# Reading an Antibody Interface on a DUF1877 Protein

The target is a DUF1877 family protein from Actinomycetes, possibly just one domain of it. Its site combines loops, strands and helices, mixing hydrophobic and acidic side chains.

Target sequence: MGIYYDYFSAPDDQAAASAFAEGPDDAGFDTVCVKTIDPAVLLGQAVGLLICEPVSRVTGHPRFVHLVTSSEAESTWIVTLPDEVRDAMADAPCERLAEISIPWSQAEEFYGCADPGDLADFLNELAALARRARSHDHGLYCHMVL

Starting antibody Fv: VH: QVQLQESGPGLVKPSETLSLTCTVSGFSVSNHHWHWVRQAPGKGLEWLGVISDLAKTYYNTPFTSRLTISVDTSKNQFSLKLSSVTAADTAVYYCARDDGRVLDHWGQGTLVTVSS VL: EIVLTQSPDFQSVTPKEKVTITCRASQSVFYLLHWYQQKPDQSPKLLIKHARVLASGIPSRFSGSGSGTDFTLTINSLEAEDAATYYCQQSFQGLRTFGQGTKLEIK

Co-folded model of the target and the binder:
């Protein structure tokens, strides 16, 4: 079993935290799974490109990667994403997501192993999740198995 | 299982090039990212740089002009060259494996002394 | 560059004590903070990854906590073999940095 990142929507932090043990997909939450895109480093870079802001401004948001599960958990975590990130993703056209995926694929933290097309596919899935989340007034979260 | 072993000359003259090799056993060098870290006598750990499984390199800022990290897949090795050394480069040099952004396996270290 | 500041620099401890070491980052590194143990004349050894996940084979008396800028390594019921220098290290940025180290000695 490897490292997984399950991005999902939930009505609030308590509901999101209930997905801790089973994972959000198995617990019935609307979920996008990816193996390589962590919320802190790599998604933060993509958001910075999308909204034309320095990564430090994105990652400085108090709801950016805020832990909502017990600090005693050894290898499984659930973190928040800001509603502003949800909204920016929900409003992003697919051509804009493809456009930012090129410079995003060049981030040092991909170690030269990222394909821009694969990144754009992920961003389009995340944008679709963000649109569904906003239509239900749900927040975005990430379940991480580290 | 995974074992890393540093090798190279223990003594290097000032202004010359320090050259070290890390031999990897129990795993393919092509499947992970590989780091060099050093520790001057009595001091803390200092990160030098990394080479990816696609041979892309990233170096710590003070070393960008002097440091070269490379990989030799046929020998299952990766290497460090540090040019124009001074006494300040005297240190134990460690190679390490990156797994999940963490240095999970380290070599035993090799002391390199820069002296006339 | 992200600076990691450990506290204390040095601590003389008695076996069976609970020991707490802190690491403060100059900016958020989220969960991407790791702890290494280095015994005298040995190479560093991974102790805790991702702030609080024990590495394989590490005794349960070790634990990690924190996120963002403030992190803690705890040793519950210290044993003699735990005399070592402990380093925190961040992997949030491609440019990795280590804390300056915390040396523990047994009284």
């Amino acid at each position: 079993m490897g490292i997984y990142y399950d991005y999902f929507s939930a009505p609030d932090d308590q509901a999101a935290a209930s997905a801790f043990a089973e994972g959000p997909d198995d617990a019935g939450f609307d979920t996008v799974c990816v193996k390589t895109i962590d919320p802190a480093v790599l998604l933060g870079q993509a958001v910075g490109l999308l909204i034309c802001e320095p990564v430090s401004r994105v990652t400085g948001h108090p709801r950016f990667v805020h832990l909502v599960t017990s600090s005693e958990a050894e290898s499984t975590w659930i973190v928040t994403l800001p509603d502003e990130v949800r909204d920016a993703m929900a409003d992003a056209p697919c051509e804009r997501l493809a456009e930012i995926s090129i410079p995003w694929s060049q981030a040092e933290e991909f170690y030269g192993c990222a394909d821009p097309g694969d990144l754009a596919d992920f961003l389009n899935e995340l944008a679709a999740l963000a649109r569904r989340a906003r239509s239900h007034d749900h927040g975005l979260y990430c379940h991480m198995v580290l | 299982q995974v074992q890393l072993q540093e090798s190279g000359p223990g003594l290097v003259k000032p202004s010359e090039t320090l050259s070290l090799t890390c031999t990897v056993s129990g795993f393919s060098v092509s499947n992970h990212h590989w780091h060099w870290v050093r520790q001057a006598p009595g001091k803390g750990l200092e990160w030098l740089g990394v080479i990816s499984d696609l041979a892309k390199t990233y170096y710590n800022t003070p070393f960008t002009s002097r440091l070269t990290i490379s990989v030799d897949t046929s020998k299952n090795q990766f290497s460090l060259k540090l040019s124009s050394v001074t006494a300040a480069d005297t240190a134990v040099y460690y190679c390490a494996r990156d797994d999940g952004r963490v240095l999970d396996h380290w070599g035993q270290g090799t002391l390199v002394t820069v002296s006339s | 560059e992200i600076v990691l500041t450990q506290s204390p620099d040095f601590q003389s401890v008695t076996p069976k004590e609970k020991v707490t070491i802190t690491c403060r980052a100059s900016q958020s590194v989220f969960y991407l903070l790791h702890w290494y143990q280095q015994k005298p004349d040995q190479s560093p050894k991974l102790l805790i990854k991702h702030a609080r996940v024990l590495a394989s084979g590490i005794p349960s008396r070790f634990s990690g906590s924190g996120s963002g800028t403030d992190f803690t390594l705890t040793i519950n019921s210290l044993e003699a073999e735990d005399a070592a220098t402990y380093y925190c290290q961040q992997s949030f940025q491609g440019l990795r940095t280590f804390g300056q180290g915390t040396k523990l000695e047994i009284k």

Every structure here is predicted, and each verdict on binding is computed from those structures rather than measured. Numbering runs sequentially along each chain. Binder residues are marked heavy or light; all others are the target's. Each trial makes one replacement in the reference, the best design so far.

## 1. Light R96S

Should we prioritize light R96S when choosing binders to make?

Prediction: No, binding falls sharply. In CDR-L3, light Arg96 hydrogen-bonds to target Tyr111. Serine is probably too short to do so, but the variant cannot be placed reliably on the target, so its contacts are unknown.

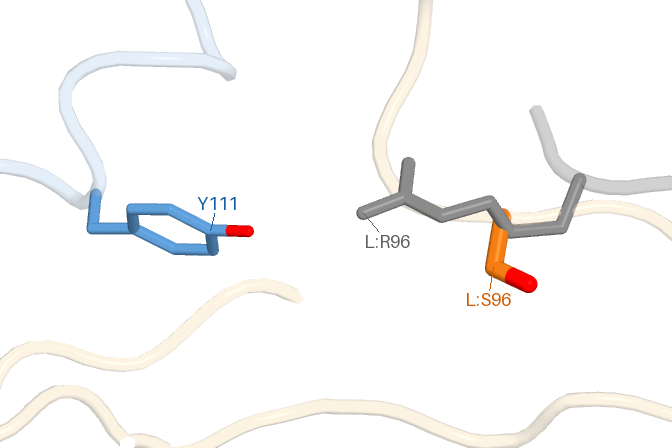
Light R96S beside target Tyr111, with the old side chain gray, the new one orange and the target blue. Each close-up shows one of several predicted models, with close polar atoms joined by dashes; only those that persist from model to model count as bonds in the text.

## 2. Light Q93H

Which direction does binding move with light Q93H?

Prediction: Steeply downward. Light Gln93 in CDR-L3 only grazes target Glu109, yet histidine leaves no trustworthy model of the complex. So faint a contact does not explain so large a loss.

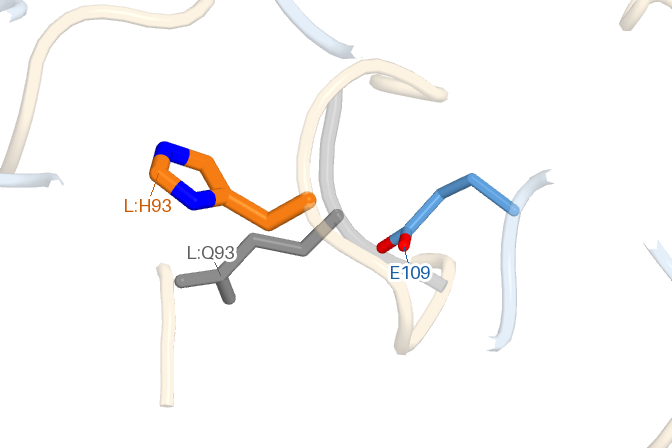
Light Q93H overlaid on the reference pose, near target Glu109.

## 3. Heavy D53Y

Can we order heavy D53Y without worrying about losing binding?

Prediction: Yes, binding should improve greatly. Heavy Asp53 in CDR-H2 hardly reaches target Cys113, whereas tyrosine rests against it. Light Leu32 also gains contact with Val41. Either added packing or the removal of a negative charge near an acidic site could be responsible. This variant becomes the reference.

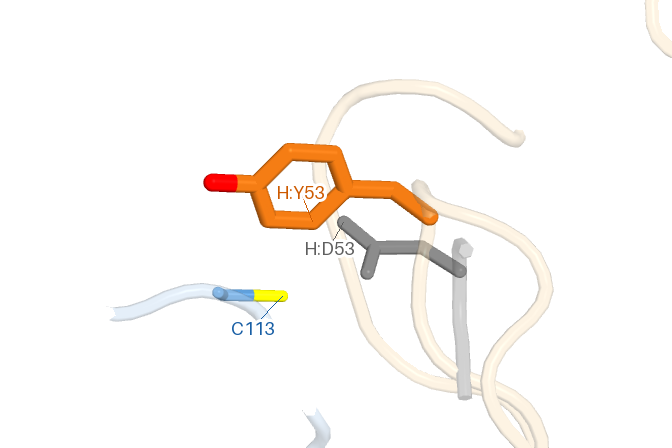
Heavy D53Y beside target Cys113.

## 4. Light R52Y

Plainly, does light R52Y help or harm binding?

Prediction: Neither, really. Light Arg52 in CDR-L2 lies against target Trp77 and hydrogen-bonds to the Thr76 backbone. Tyrosine keeps only the Trp77 contact. Some nearby packing also goes, but gains elsewhere, including a salt bridge from heavy Arg101 to Asp38, may compensate. The reference keeps arginine.

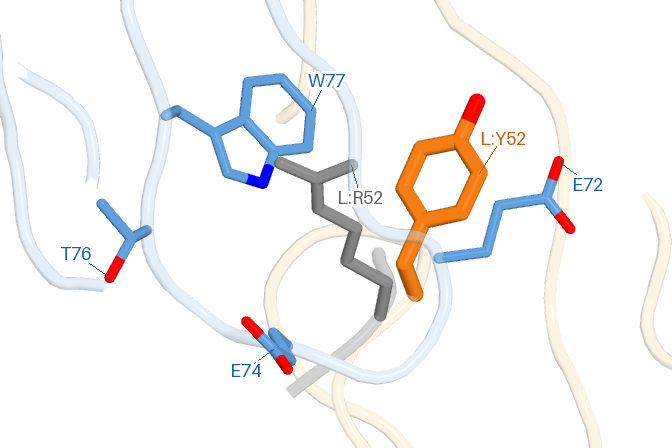
Light R52Y with target Glu72, Glu74, Thr76 and Trp77.

## 5. Heavy H33V

Will the target be bound less tightly after heavy H33V?

Prediction: Yes, less tightly. Heavy His33 in CDR-H1 sits against target Tyr111. With valine, the antibody adopts a different pose, and this position makes a backbone hydrogen bond to target Ser56. The histidine ring may help hold the original arrangement, and it stays.

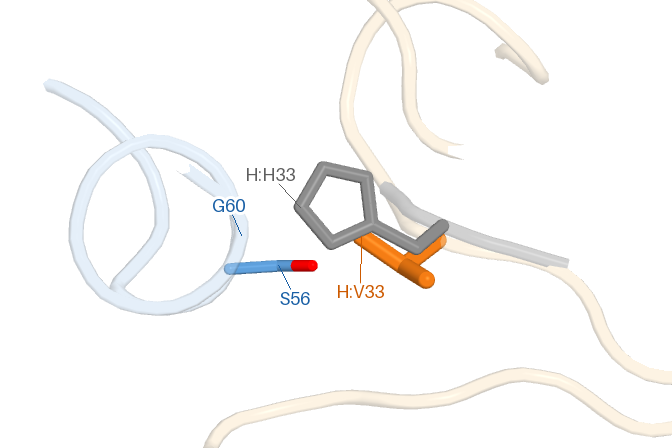
Heavy H33V near target Ser56 and Gly60, with the old binder overlaid on the new pose.

## 6. Light Y31L

Does light Y31L deserve priority among the binders we make?

Prediction: No, binding falls a long way. Light Tyr31 in CDR-L1 hydrogen-bonds to target Asp38 while nestling among Ala40, Val65, Trp77, Met144 and Leu146. Leucine retains only Trp77 and Leu146, and heavy Arg101 loses Val41. This patch appears to suit a broad ring with a polar tip; leucine offers neither.

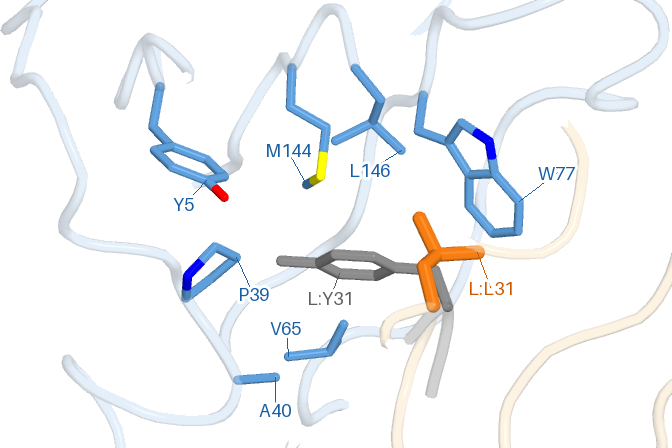
Light Y31L among target Tyr5, Pro39, Ala40, Val65, Trp77, Met144 and Leu146.

## 7. Light S91R

Which way does light S91R move binding?

Prediction: Nowhere; it stays about flat. Light Ser91 in CDR-L3 brushes target Val41, while arginine reaches Tyr111 with a hydrogen bond. Light Phe92 gains Thr59, and light Val53 loses Leu146. The cost of confining a long, charged side chain may cancel the new bond. Serine stays.

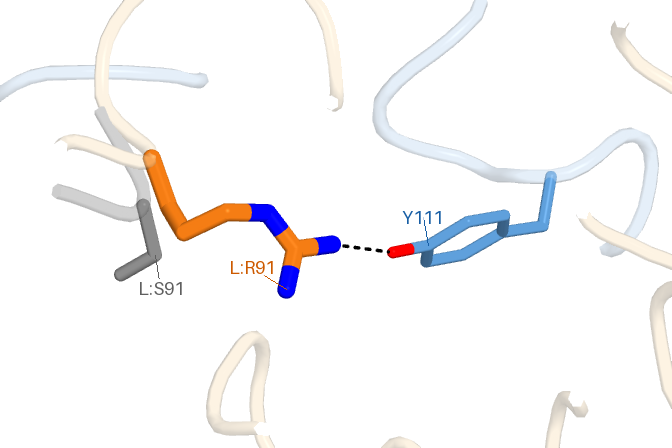
Light S91R beside target Tyr111.

## 8. Light V53W

Can we order light V53W with no fear for binding?

Prediction: No, binding likely drops. Light Val53 in CDR-L2 touches target Leu146. Tryptophan keeps that contact and spreads across Glu74 through Trp77. The wider contact does not explain the loss, though fitting a bulky ring here may carry a cost. The reference is unchanged.

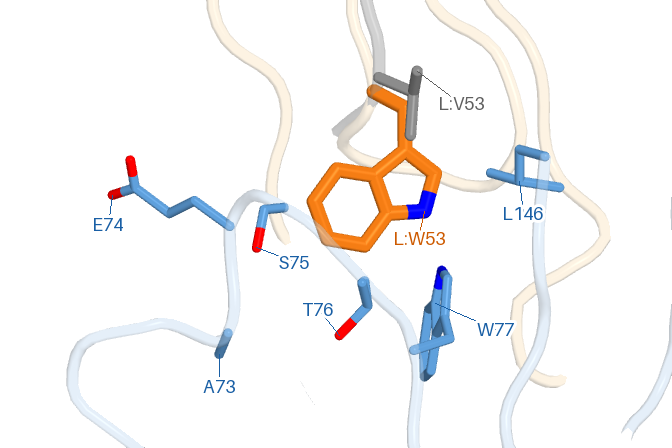
Light V53W with target Ala73 through Trp77, and Leu146.

## 9. Heavy Y58D

Put simply, does heavy Y58D help binding or harm it?

Prediction: It harms. Heavy Tyr58 in CDR-H2 leans on target Glu108 and Tyr111 and hydrogen-bonds to the glutamate. Aspartate gives up these contacts and brings its negative charge close to Glu108, so repulsion probably compounds the lost packing. Tyrosine stays.

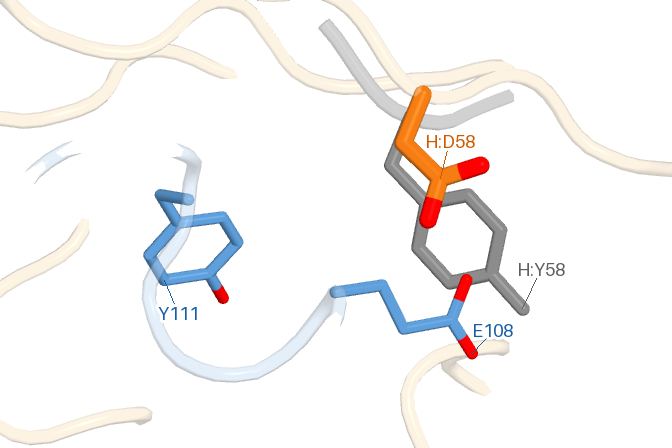
Heavy Y58D beside target Glu108 and Tyr111.

## 10. Light G94A

Is the target held less tightly after light G94A?

Prediction: No, far more tightly. Light Gly94 in CDR-L3 only skims target Glu109 and Tyr111. Alanine fits against both, and against Glu108, with backbone hydrogen bonds to Glu109 and Tyr111. Heavy Arg101 also gains a bond to the Thr36 backbone. The methyl group plausibly fills a small gap and steadies the loop. This becomes the reference, with heavy Tyr53 retained.

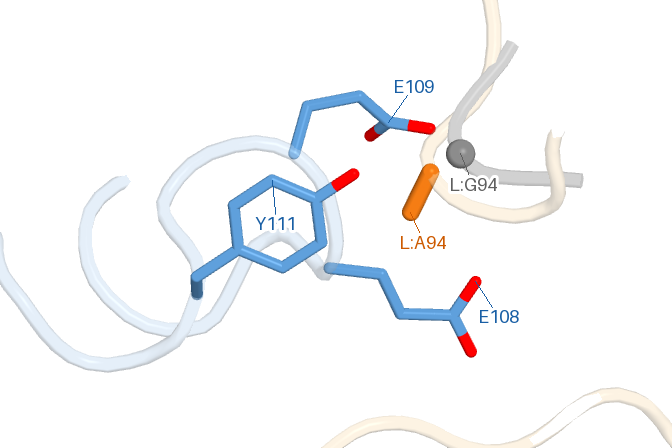
Light G94A with target Glu108, Glu109 and Tyr111.

## 11. Heavy N31W

Should heavy N31W move up our list of binders to make?

Prediction: No particular reason; binding is essentially unchanged. At this CDR-H1 position, asparagine and tryptophan alike scarcely meet target Met1, so the extra bulk seems to find little to engage. Asparagine stays.

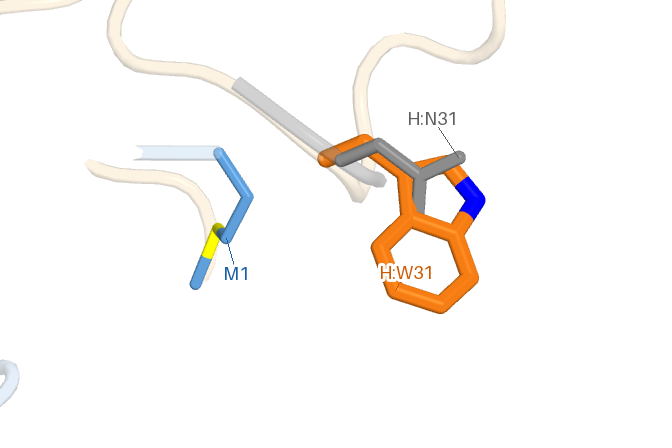
Heavy N31W near target Met1.

## 12. Light F92M

Where does binding go with light F92M?

Prediction: It stays roughly level. Light Phe92 in CDR-L3 covers target Ala40 and Val41, and methionine does likewise. These nonpolar residues apparently accept a hydrophobic partner with or without a ring. The reference keeps phenylalanine.

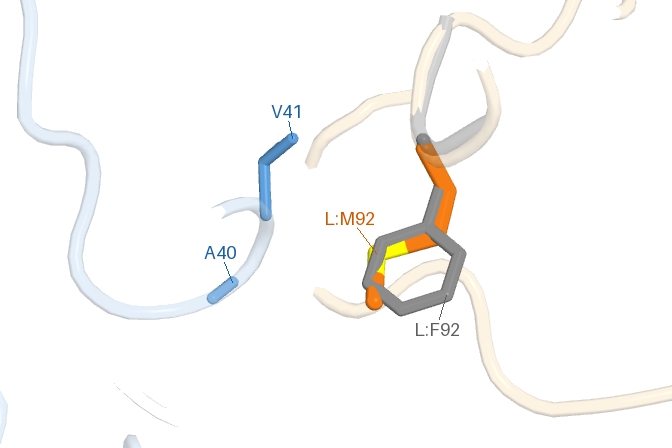
Light F92M beside target Ala40 and Val41.

## 13. Light A94R

Can we order light A94R and expect to keep our binding?

Prediction: No, binding likely drops. Arginine in CDR-L3 forms a salt bridge with target Glu108 but forfeits alanine's packing and backbone hydrogen bonds at Glu109 and Tyr111. Heavy Arg101 also loses its bond to Thr36. Together with glycine's result, this suggests that close fit matters more here than complementary charge. Alanine stays.

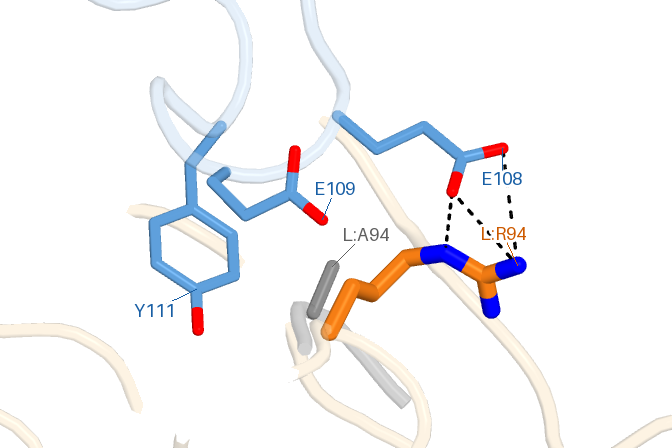
Light A94R with target Glu108, Glu109 and Tyr111.

## 14. Heavy Y53N

In plain terms, is heavy Y53N good or bad for binding?

Prediction: Neither, really. Heavy Tyr53 in CDR-H2 now contacts target Met1 and Cys113. Asparagine merely grazes Cys113, and heavy Ser52 loses its bond to the Tyr111 backbone. Since neutral asparagine does about as well as tyrosine, the gain in trial 3 may owe more to removing aspartate's charge than to adding a ring. The reference keeps tyrosine.

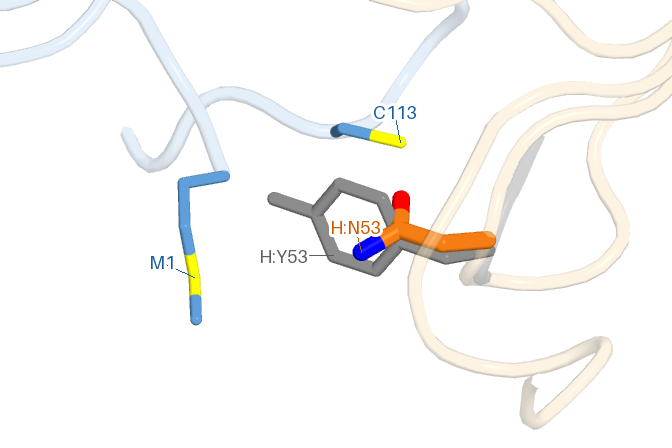
Heavy Y53N near target Met1 and Cys113.

## 15. Heavy V50I

Will heavy V50I loosen the hold on the target?

Prediction: No, it tightens. Valine and isoleucine at this CDR-H2 position both press against target Tyr111, and the extra carbon may improve the fit. Heavy Asp99 gains a hydrogen bond to the Gly2 backbone and light Val53 regains Leu146, while heavy His33 loses Tyr111 and light Tyr31 loses Leu146. The benefit may therefore be partly indirect. This becomes the reference.

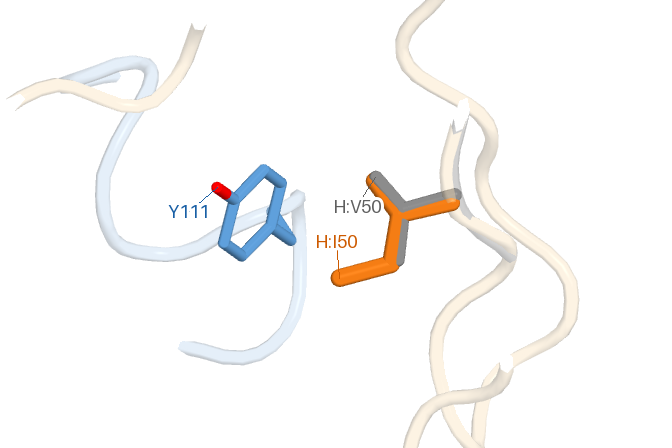
Heavy V50I beside target Tyr111.

## What does this target want?

The best design carries heavy V50I, heavy D53Y and light G94A, and is predicted to bind far better than the start.

Final design: VH: QVQLQESGPGLVKPSETLSLTCTVSGFSVSNHHWHWVRQAPGKGLEWLGIISYLAKTYYNTPFTSRLTISVDTSKNQFSLKLSSVTAADTAVYYCARDDGRVLDHWGQGTLVTVSS VL: EIVLTQSPDFQSVTPKEKVTITCRASQSVFYLLHWYQQKPDQSPKLLIKHARVLASGIPSRFSGSGSGTDFTLTINSLEAEDAATYYCQQSFQALRTFGQGTKLEIK

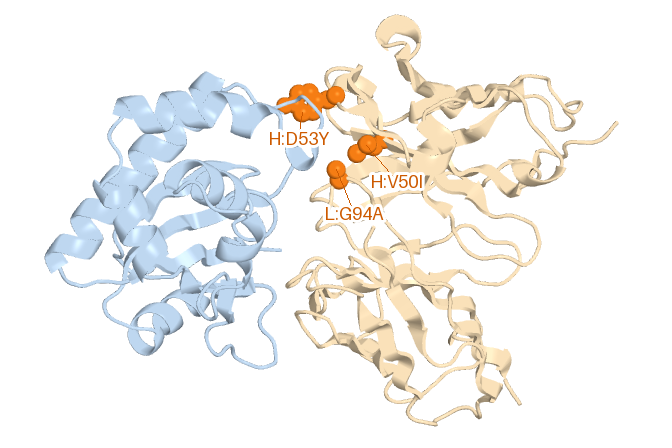
The final complex, with the target pale blue, the binder pale orange and side chains that differ from the start as orange spheres.

Around target Glu108 through Cys113, the predictions favor a close-fitting surround: isoleucine at heavy 50, tyrosine at heavy 58, a small alanine at light 94 and a long, hydrogen-bonding arginine at light 96. They prefer an uncharged residue at heavy 53, and favor keeping heavy His33 and light Gln93, although the final contacts explain neither.

On the hydrophobic patch beside target Asp38, they favor light Tyr31, with its ring and hydroxyl. Nearby, light 92 accepts phenylalanine or methionine, and light 53 does better with compact valine than with tryptophan.

The predictions argue against aspartate at heavy 53 or 58, against shortening light 31 or 96, and against glycine or arginine at light 94. An added contact, even a salt bridge, has to be weighed against the fit it displaces.